Interviewer: What surface does this nanobody cover?

Designer: A largely helical face of a tetratricopeptide repeat protein from Clostridium, mixing hydrophobic, polar and charged side chains. The structures and the effects of edits all come from computation, not experiment.

Interviewer: The target sequence is MFEIIERDLEDILKEKIKSCNFAIENIDSLESIKHMDKVYLSRAQFRLTLIKEFNYDDTYEEVLKDVEEALKINPNNLNGQKLKVEVEELLKNS

The starting nanobody is QVQLVESGGGLVQVGGSLRLSCVVSGSISTSYDLGWYRQAPGKRREMVADISQFGFPIYAGSVKGRFTISRDNAKKTSYLQMNNVKPEDTGVYYCRLDSGKGYWGQGTQVTVSS

The two are predicted to dock like this:
């Protein structure tokens, strides 16, 4: 039961990442670039969860790149600033 | 403990509108995604919409343009606005919360009648 719930989350995170990838790949056809910080932050968090809870091979460096892309778009995004600090600590301790 | 309580389900005419709500209660951080899933009789549960903790929404192709997901973080609530409903939208709608692990509500029935 517990493992079934976690496997459902893993599959859901993969599908959500695909949705983020699609938005990023089609950025030129999207009407609002200011929402793209949310897309990059969402992908960063989904990847981070896969690493931490499901032992994925993605690196914290890749997660940080997504966070930095979000902050390039919106430097004042408080969630992005907070997530950057969290990922930098994980890199330092890895 | 985290609990999810759905409300707003019921009978709706084809082409009509309905608004579902999901209230999150219990001890949880603000680092969670909220989603809506549905299950028709004899079918697998499928994602309808999701909204990330950062406000990025994702929709199934079958509902895009008709349904809108939103969230109010202060109220710990997700909303699913269902417009122009179709018979294939009939099913049990479940709220889901994702935060390192997944949590389900008990579901609310939506029935679309002609």
């Amino acid at each position: 039961m517990f493992e079934i719930i976690e496997r459902d989350l893993e599959d859901i995170l993969k599908e959500k990442i695909k949705s983020c990838n699609f938005a990023i790949e089609n950025i030129d056809s999207l009407e609002s670039i200011k929402h793209m910080d949310k897309v990059y932050l969402s992908r960063a968090q989904f990847r981070l969860t896969l690493i931490k809870e499901f032992n994925y091979d993605d690196t914290y460096e890749e997660v940080l790149k997504d966070v930095e892309e979000a902050l390039k778009i919106n430097p004042n995004n408080l969630n992005g600033q907070k997530l950057k600090v969290e990922v930098e600590e994980l890199l330092k301790n890895s | 403990q985290v609990q999810l309580v759905e409300s707003g389900g019921g009978l709706v005419q084809v082409g009509g509108s309905l608004r579902l709500s999901c209230v999150v209660s219990g001890s949880i951080s603000t680092s969670y995604d909220l989603g809506w899933y549905r299950q028709a009789p004899g079918k697998r549960r499928e994602m309808v919409a999701d909204i990330s903790q950062f406000g990025f929404p994702i929709y199934a192709g079958s509902v895009k343009g008709r349904f809108t997901i939103s969230r109010d973080n202060a109220k710990k609530t997700s909303y699913l606005q269902m417009n122009n409903v179709k018979p294939e939208d009939t099913g049990v709608y479940y709220c889901r919360l994702d935060s390192g692990k997944g949590y389900w509500g008990q579901g609310t029935q939506v029935t679309v009648s002609s």

Numbering is sequential along each chain. How do they meet?

Designer: The binder's Asp33, Asp50 and Asp98 form salt bridges with target Lys16. Its Tyr37 and Arg96 lie against target Ile12, while CDR2 covers the helix bearing target Ser42.

Interviewer: What does Leu34 to Ile do, in CDR1?

Designer: Leu34 has no lasting target contact. The design comes out behind in the prediction. Isoleucine makes no contact either, so any cause is probably internal to the nanobody.

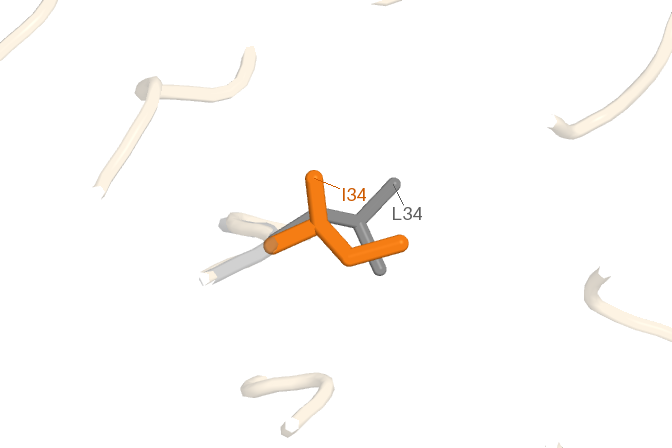
Leu34 to Ile, with the old side chain gray and the new orange; target residues, blue in these close-ups, are too distant to appear. Each close-up shows one of several predicted models, with close polar atoms joined by dashes; the text follows the consensus of the predictions, so the two can differ.

Interviewer: And Leu34 to Ile with Gly55 to Asp?

Designer: Gly55, in CDR2, only grazes target Lys38. The pair is predicted to be tolerated. Asp55 forms a salt bridge with that lysine, perhaps offsetting the cost of Ile34. The starting design remains the running best.

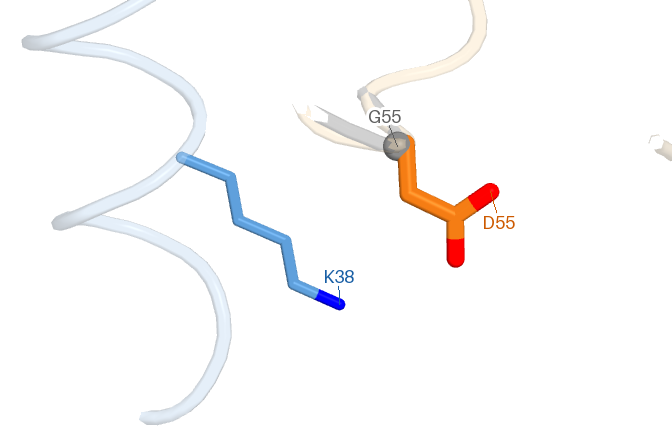
Gly55 to Asp, with target Lys38.

Interviewer: What about Asp50 to His with Gly55 to Thr?

Designer: Asp50, in CDR2, rests against target Lys16 and pairs with its charge; Gly55 skims target Lys38. The predicted effect is strongly negative, with no reliable binding arrangement. Losing the acid beside Lys16 is a plausible cause, though the edits aren't separated.

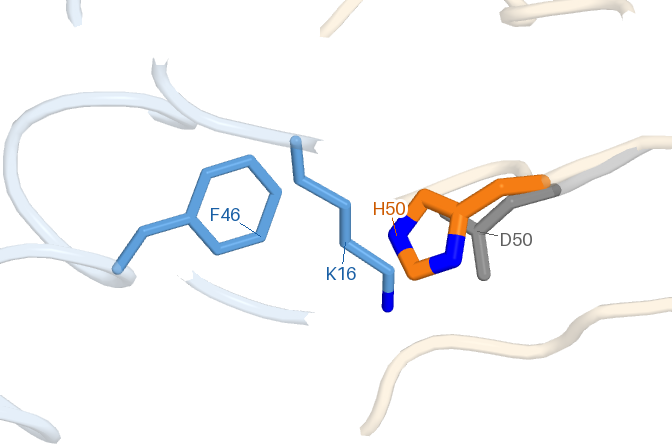
Asp50 to His, overlaid on the earlier pose, with target Lys16 and Phe46.

Interviewer: Phe54 to Ile?

Designer: This CDR2 ring touches target Lys38, Leu41, Ser42, Gln45 and Asn79. The edit is predicted to be very damaging, leaving the nanobody's placement uncertain. Isoleucine is hydrophobic too, but probably cannot cover the same area as a broad, flat ring.

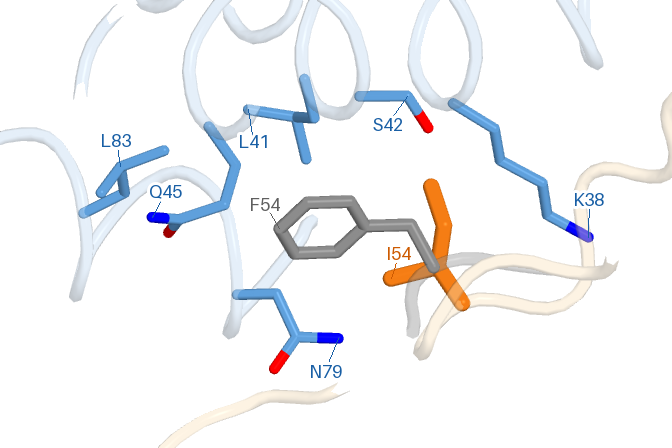
Phe54 to Ile, overlaid on the earlier pose, with target Lys38, Leu41, Ser42, Gln45 and Asn79.

Interviewer: How does Thr30 to Ser fare?

Designer: Thr30, in CDR1, makes no steady contact with the target. The predicted effect is neutral, and the edit isn't kept. Serine also stays clear, so the lost methyl seems unimportant.

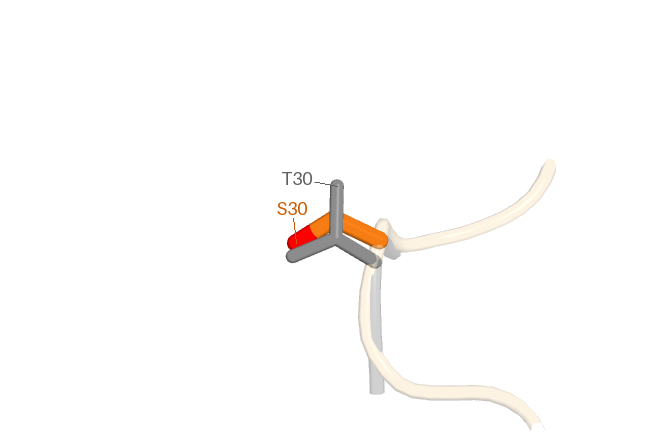
Thr30 to Ser, with no target residue close enough to draw.

Interviewer: Take Asp50 to Asn with Gly100 to Leu.

Designer: Asp50 bridges to target Lys16, and Gly100, in CDR3, brushes target Leu9, Thr49 and Glu53. This design comes out far behind in the prediction, without a dependable pose. Asparagine keeps roughly the shape of aspartate but loses the charge, which may matter; leucine could also crowd the interface.

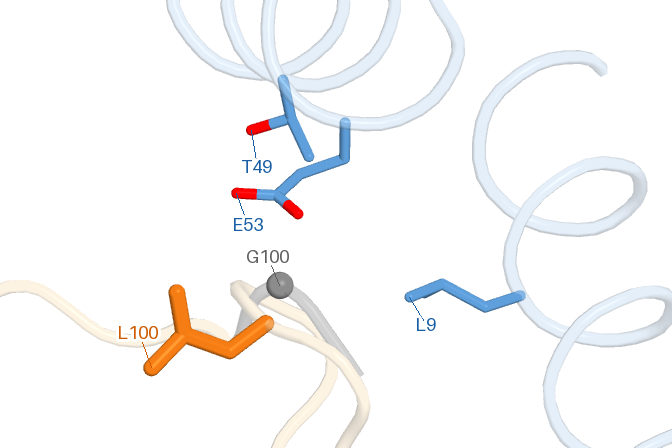
Gly100 to Leu, with target Leu9, Thr49 and Glu53.

Interviewer: And Asp50 to Ser with Asp98 to Ile?

Designer: Both aspartates pair with target Lys16, and Asp98, in CDR3, also touches target Leu9. The combination is predicted to be severely damaging, and no convincing complex emerges. Lys16 probably needs its acidic partners. Every design replacing Asp50 has lost heavily, though always with a second edit.

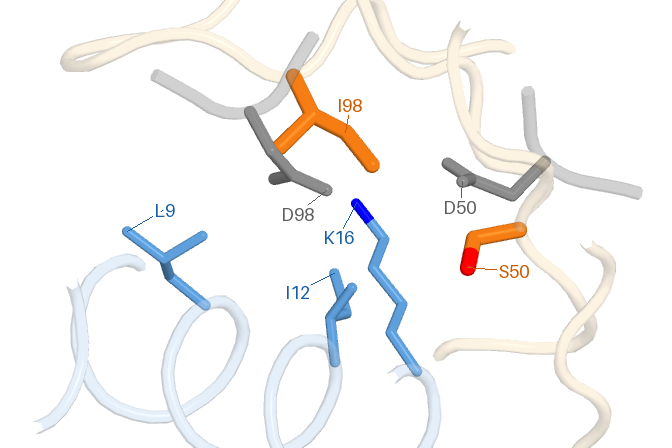
Asp98 to Ile and Asp50 to Ser, with target Leu9, Ile12 and Lys16.

Interviewer: What happens with Phe56 to Ala and Ser99 to Asp?

Designer: Phe56, in CDR2, lies against target Cys20, Lys38, Val39 and Ser42; Ser99, in CDR3, has no steady partner. The predicted effect is positive, making this the running best. Ala56 still touches Lys38 and Val39, while Asp99 makes no lasting contact. The nanobody shifts: its framework Met47 now meets target Glu15 and Lys16, with a backbone hydrogen bond to Glu15, and its Asp98 leaves target Leu9. Removing the ring may allow this new seating, but neither edit is tested alone.

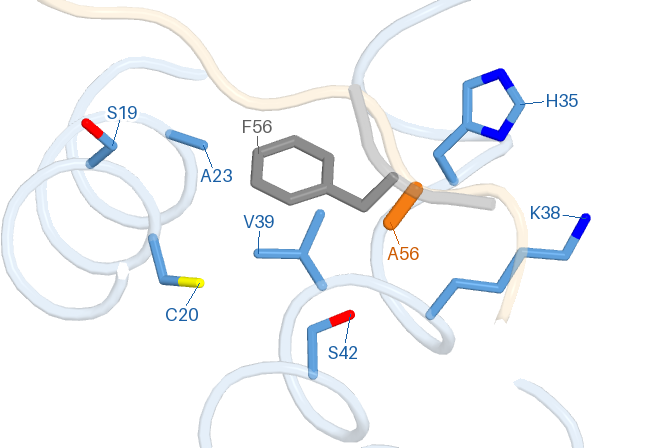
Phe56 to Ala, with target residues including Cys20, Lys38, Val39 and Ser42.

Interviewer: From there, Ser52 to Thr with Ala56 to Tyr?

Designer: Ser52, in CDR2, hydrogen-bonds to target Ser42, and Ala56 touches target Lys38 and Val39. In the prediction, the pair comes out behind. Thr52 keeps the bond and adds packing against target Ser42 and Phe46; Tyr56 adds target Cys20 and a hydrogen bond to target Ser19. Yet the pose moves, and binder Met47 loses its contacts with Glu15 and Lys16. Restoring a ring may undo the new seating despite the local gains.

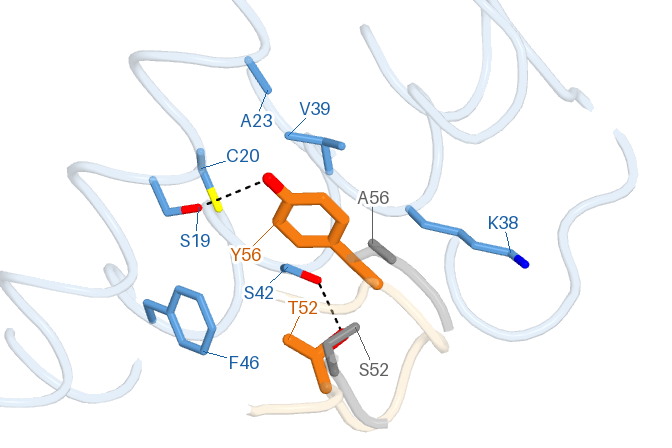
Ala56 to Tyr and Ser52 to Thr, with target residues including Ser19, Cys20, Ser42 and Phe46.

Interviewer: Suppose Thr30 to Ser is combined with Gly55 to Asp.

Designer: Thr30 is away from the interface, and Gly55 just reaches target His35 and Lys38. Together the edits are predicted to be advantageous, and both enter the running best. Ser30 stays clear, Asp55 only grazes those same residues, and binder Phe54 loses contact with Lys38. The contacts don't explain the gain. Attraction between Asp55 and Lys38 is possible, but no salt bridge appears this time.

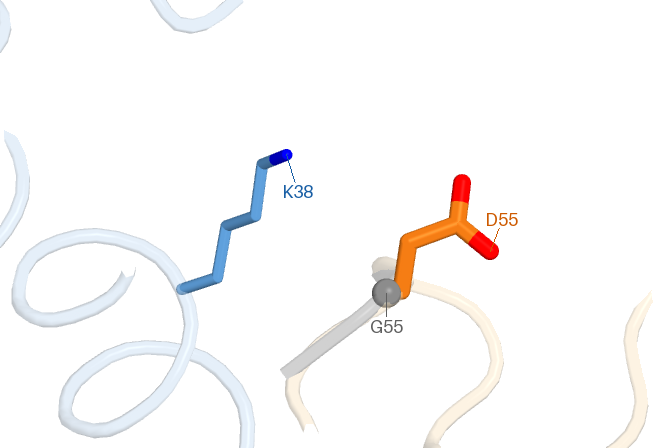
Gly55 to Asp, with target Lys38.

Interviewer: What of Arg96 to Val with Tyr103 to Val, in CDR3?

Designer: Arg96 lies against target Ile12, while Tyr103 has no steady contact. The predicted effect is heavily negative. Val96 scarcely reaches Ile12, and Val103 only brushes target Ile4. Binder Met47 loses its hydrogen bond to target Glu15, and binder Ile58 leaves target Val39. Arginine's long hydrocarbon stem may provide reach that valine lacks, although losing the tyrosine could contribute.

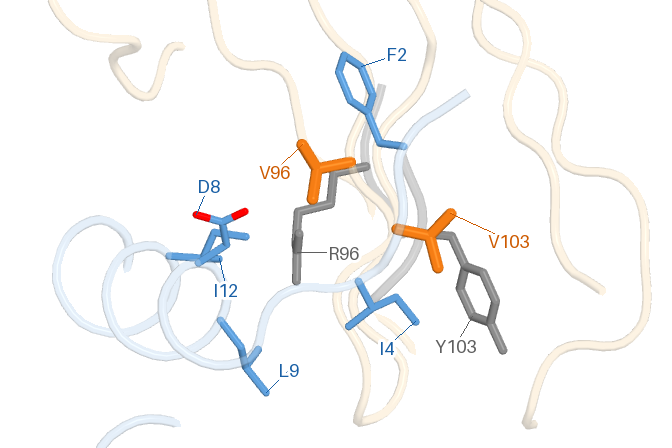
Arg96 to Val and Tyr103 to Val, with target residues including Ile4 and Ile12.

Interviewer: Phe54 to Val?

Designer: The ring now covers target Leu41, Ser42, Gln45 and Asn79. Valine comes out far behind in the prediction, with no trustworthy placement. Like isoleucine, it is probably too small and the wrong shape for this patch.

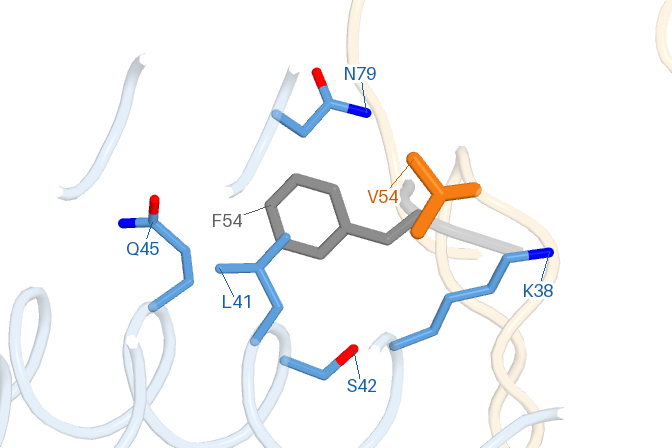
Phe54 to Val, overlaid on the earlier pose, with target Lys38, Leu41, Ser42, Gln45 and Asn79.

Interviewer: And Ser52 to Thr alone?

Designer: Ser52 offers its hydrogen bond to target Ser42. This design comes out ahead in the prediction and becomes the running best. Threonine preserves the bond and packs against target Ser42 and Phe46, its methyl probably filling spare room. Binder Asp50 stops packing against target Lys16, and binder Ile58 against target Val39. The result points to Tyr56 as the liability in the earlier pair, though the background differs.

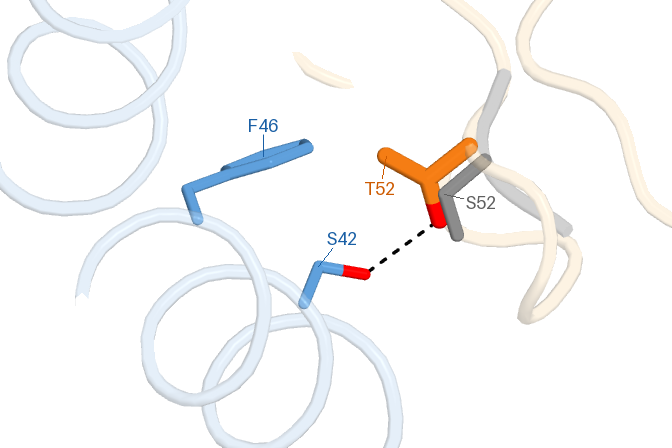
Ser52 to Thr, with target Ser42 and Phe46.

Interviewer: What does Thr52 to Arg do?

Designer: Thr52 sits against target Ser42 and Phe46, bonding to the serine. Arginine is predicted to be highly damaging, and the model finds no secure pose. It probably overfills the space and brings positive charge near target Lys16 and Arg43.

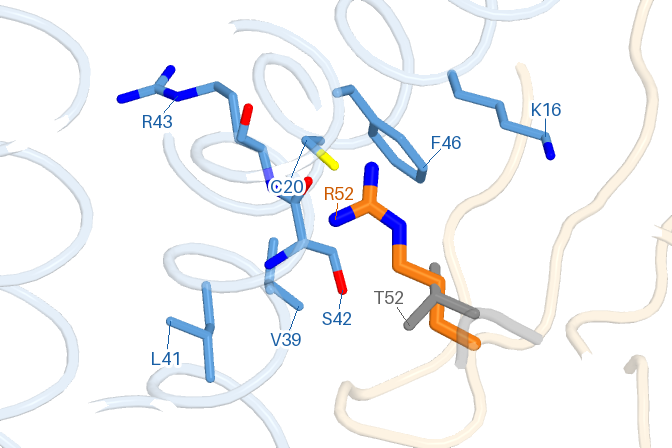
Thr52 to Arg, overlaid on the earlier pose, with target residues including Lys16, Ser42, Arg43 and Phe46.

Interviewer: How about Phe54 to Tyr with Tyr59 to Ser?

Designer: Phe54 covers target Leu41, Ser42, Gln45 and Asn79, and Tyr59, in CDR2, hydrogen-bonds through its backbone to target Ser19. The pair is predicted to be tolerated, and the running best stands. Tyr54 keeps the packing and adds a hydrogen bond to Gln45, consistent with this patch suiting an aromatic ring. Ser59 retains the backbone bond, which needs no particular side chain.

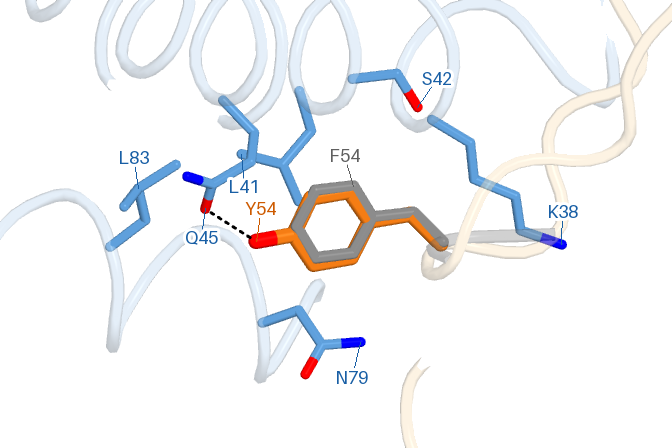
Phe54 to Tyr, with target Lys38, Leu41, Ser42, Gln45 and Asn79.

Interviewer: And Pro57 to Leu?

Designer: Pro57, in CDR2, rests against target His35. The predicted effect is negligible, so proline stays. Leucine loses that contact, suggesting it contributes little.

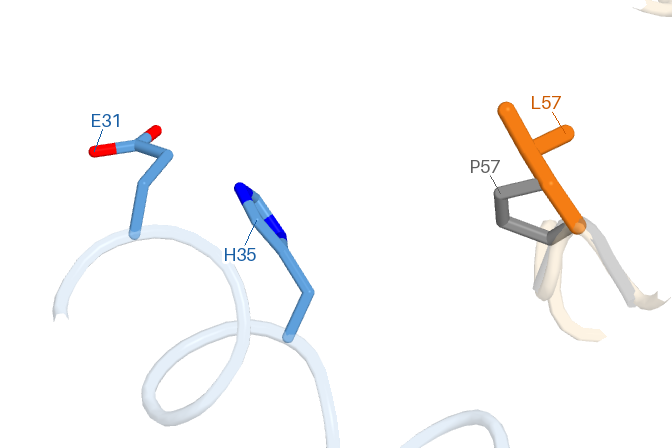
Pro57 to Leu, with target Glu31 and His35.

Interviewer: Which design is best overall?

Designer: The one carrying Thr30 to Ser, Ser52 to Thr, Gly55 to Asp, Phe56 to Ala and Ser99 to Asp. It comes out far ahead of the start in the prediction, with a confidently modelled interface.

Its sequence is QVQLVESGGGLVQVGGSLRLSCVVSGSISSSYDLGWYRQAPGKRREMVADITQFDAPIYAGSVKGRFTISRDNAKKTSYLQMNNVKPEDTGVYYCRLDDGKGYWGQGTQVTVSS

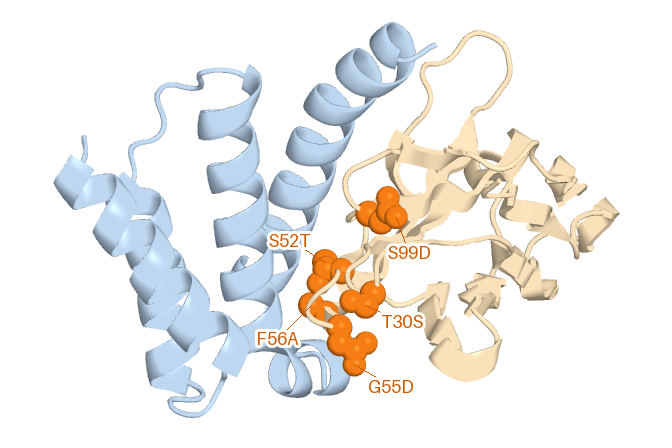
The final complex, with the target pale blue, the binder pale orange and side chains that differ from the start as orange spheres.

Interviewer: What does this target want from a binder?

Designer: The predictions favor acids around target Lys16: binder Asp33 and Asp98 form the final salt bridges, and Asp50 seems worth preserving. They favor an aromatic ring at binder position 54 against target Leu41, Ser42, Gln45 and Asn79, and threonine at 52, bonding to Ser42 while touching target Phe46. Less certainly, they favor a small residue at 56, aspartate at 55 and a long side chain at 96 over target Ile12.

The binder's framework also takes part, with Met47 against target Glu15, Tyr37 and Trp104 on Ile12, and Arg45 and Lys64 pairing with target Asp8 and Asp28, respectively, though none of these is varied.

The predictions argue against removing the acids near Lys16, putting isoleucine or valine at 54, placing arginine at 52, or adding bulk at 56 for local contacts at the expense of the overall fit.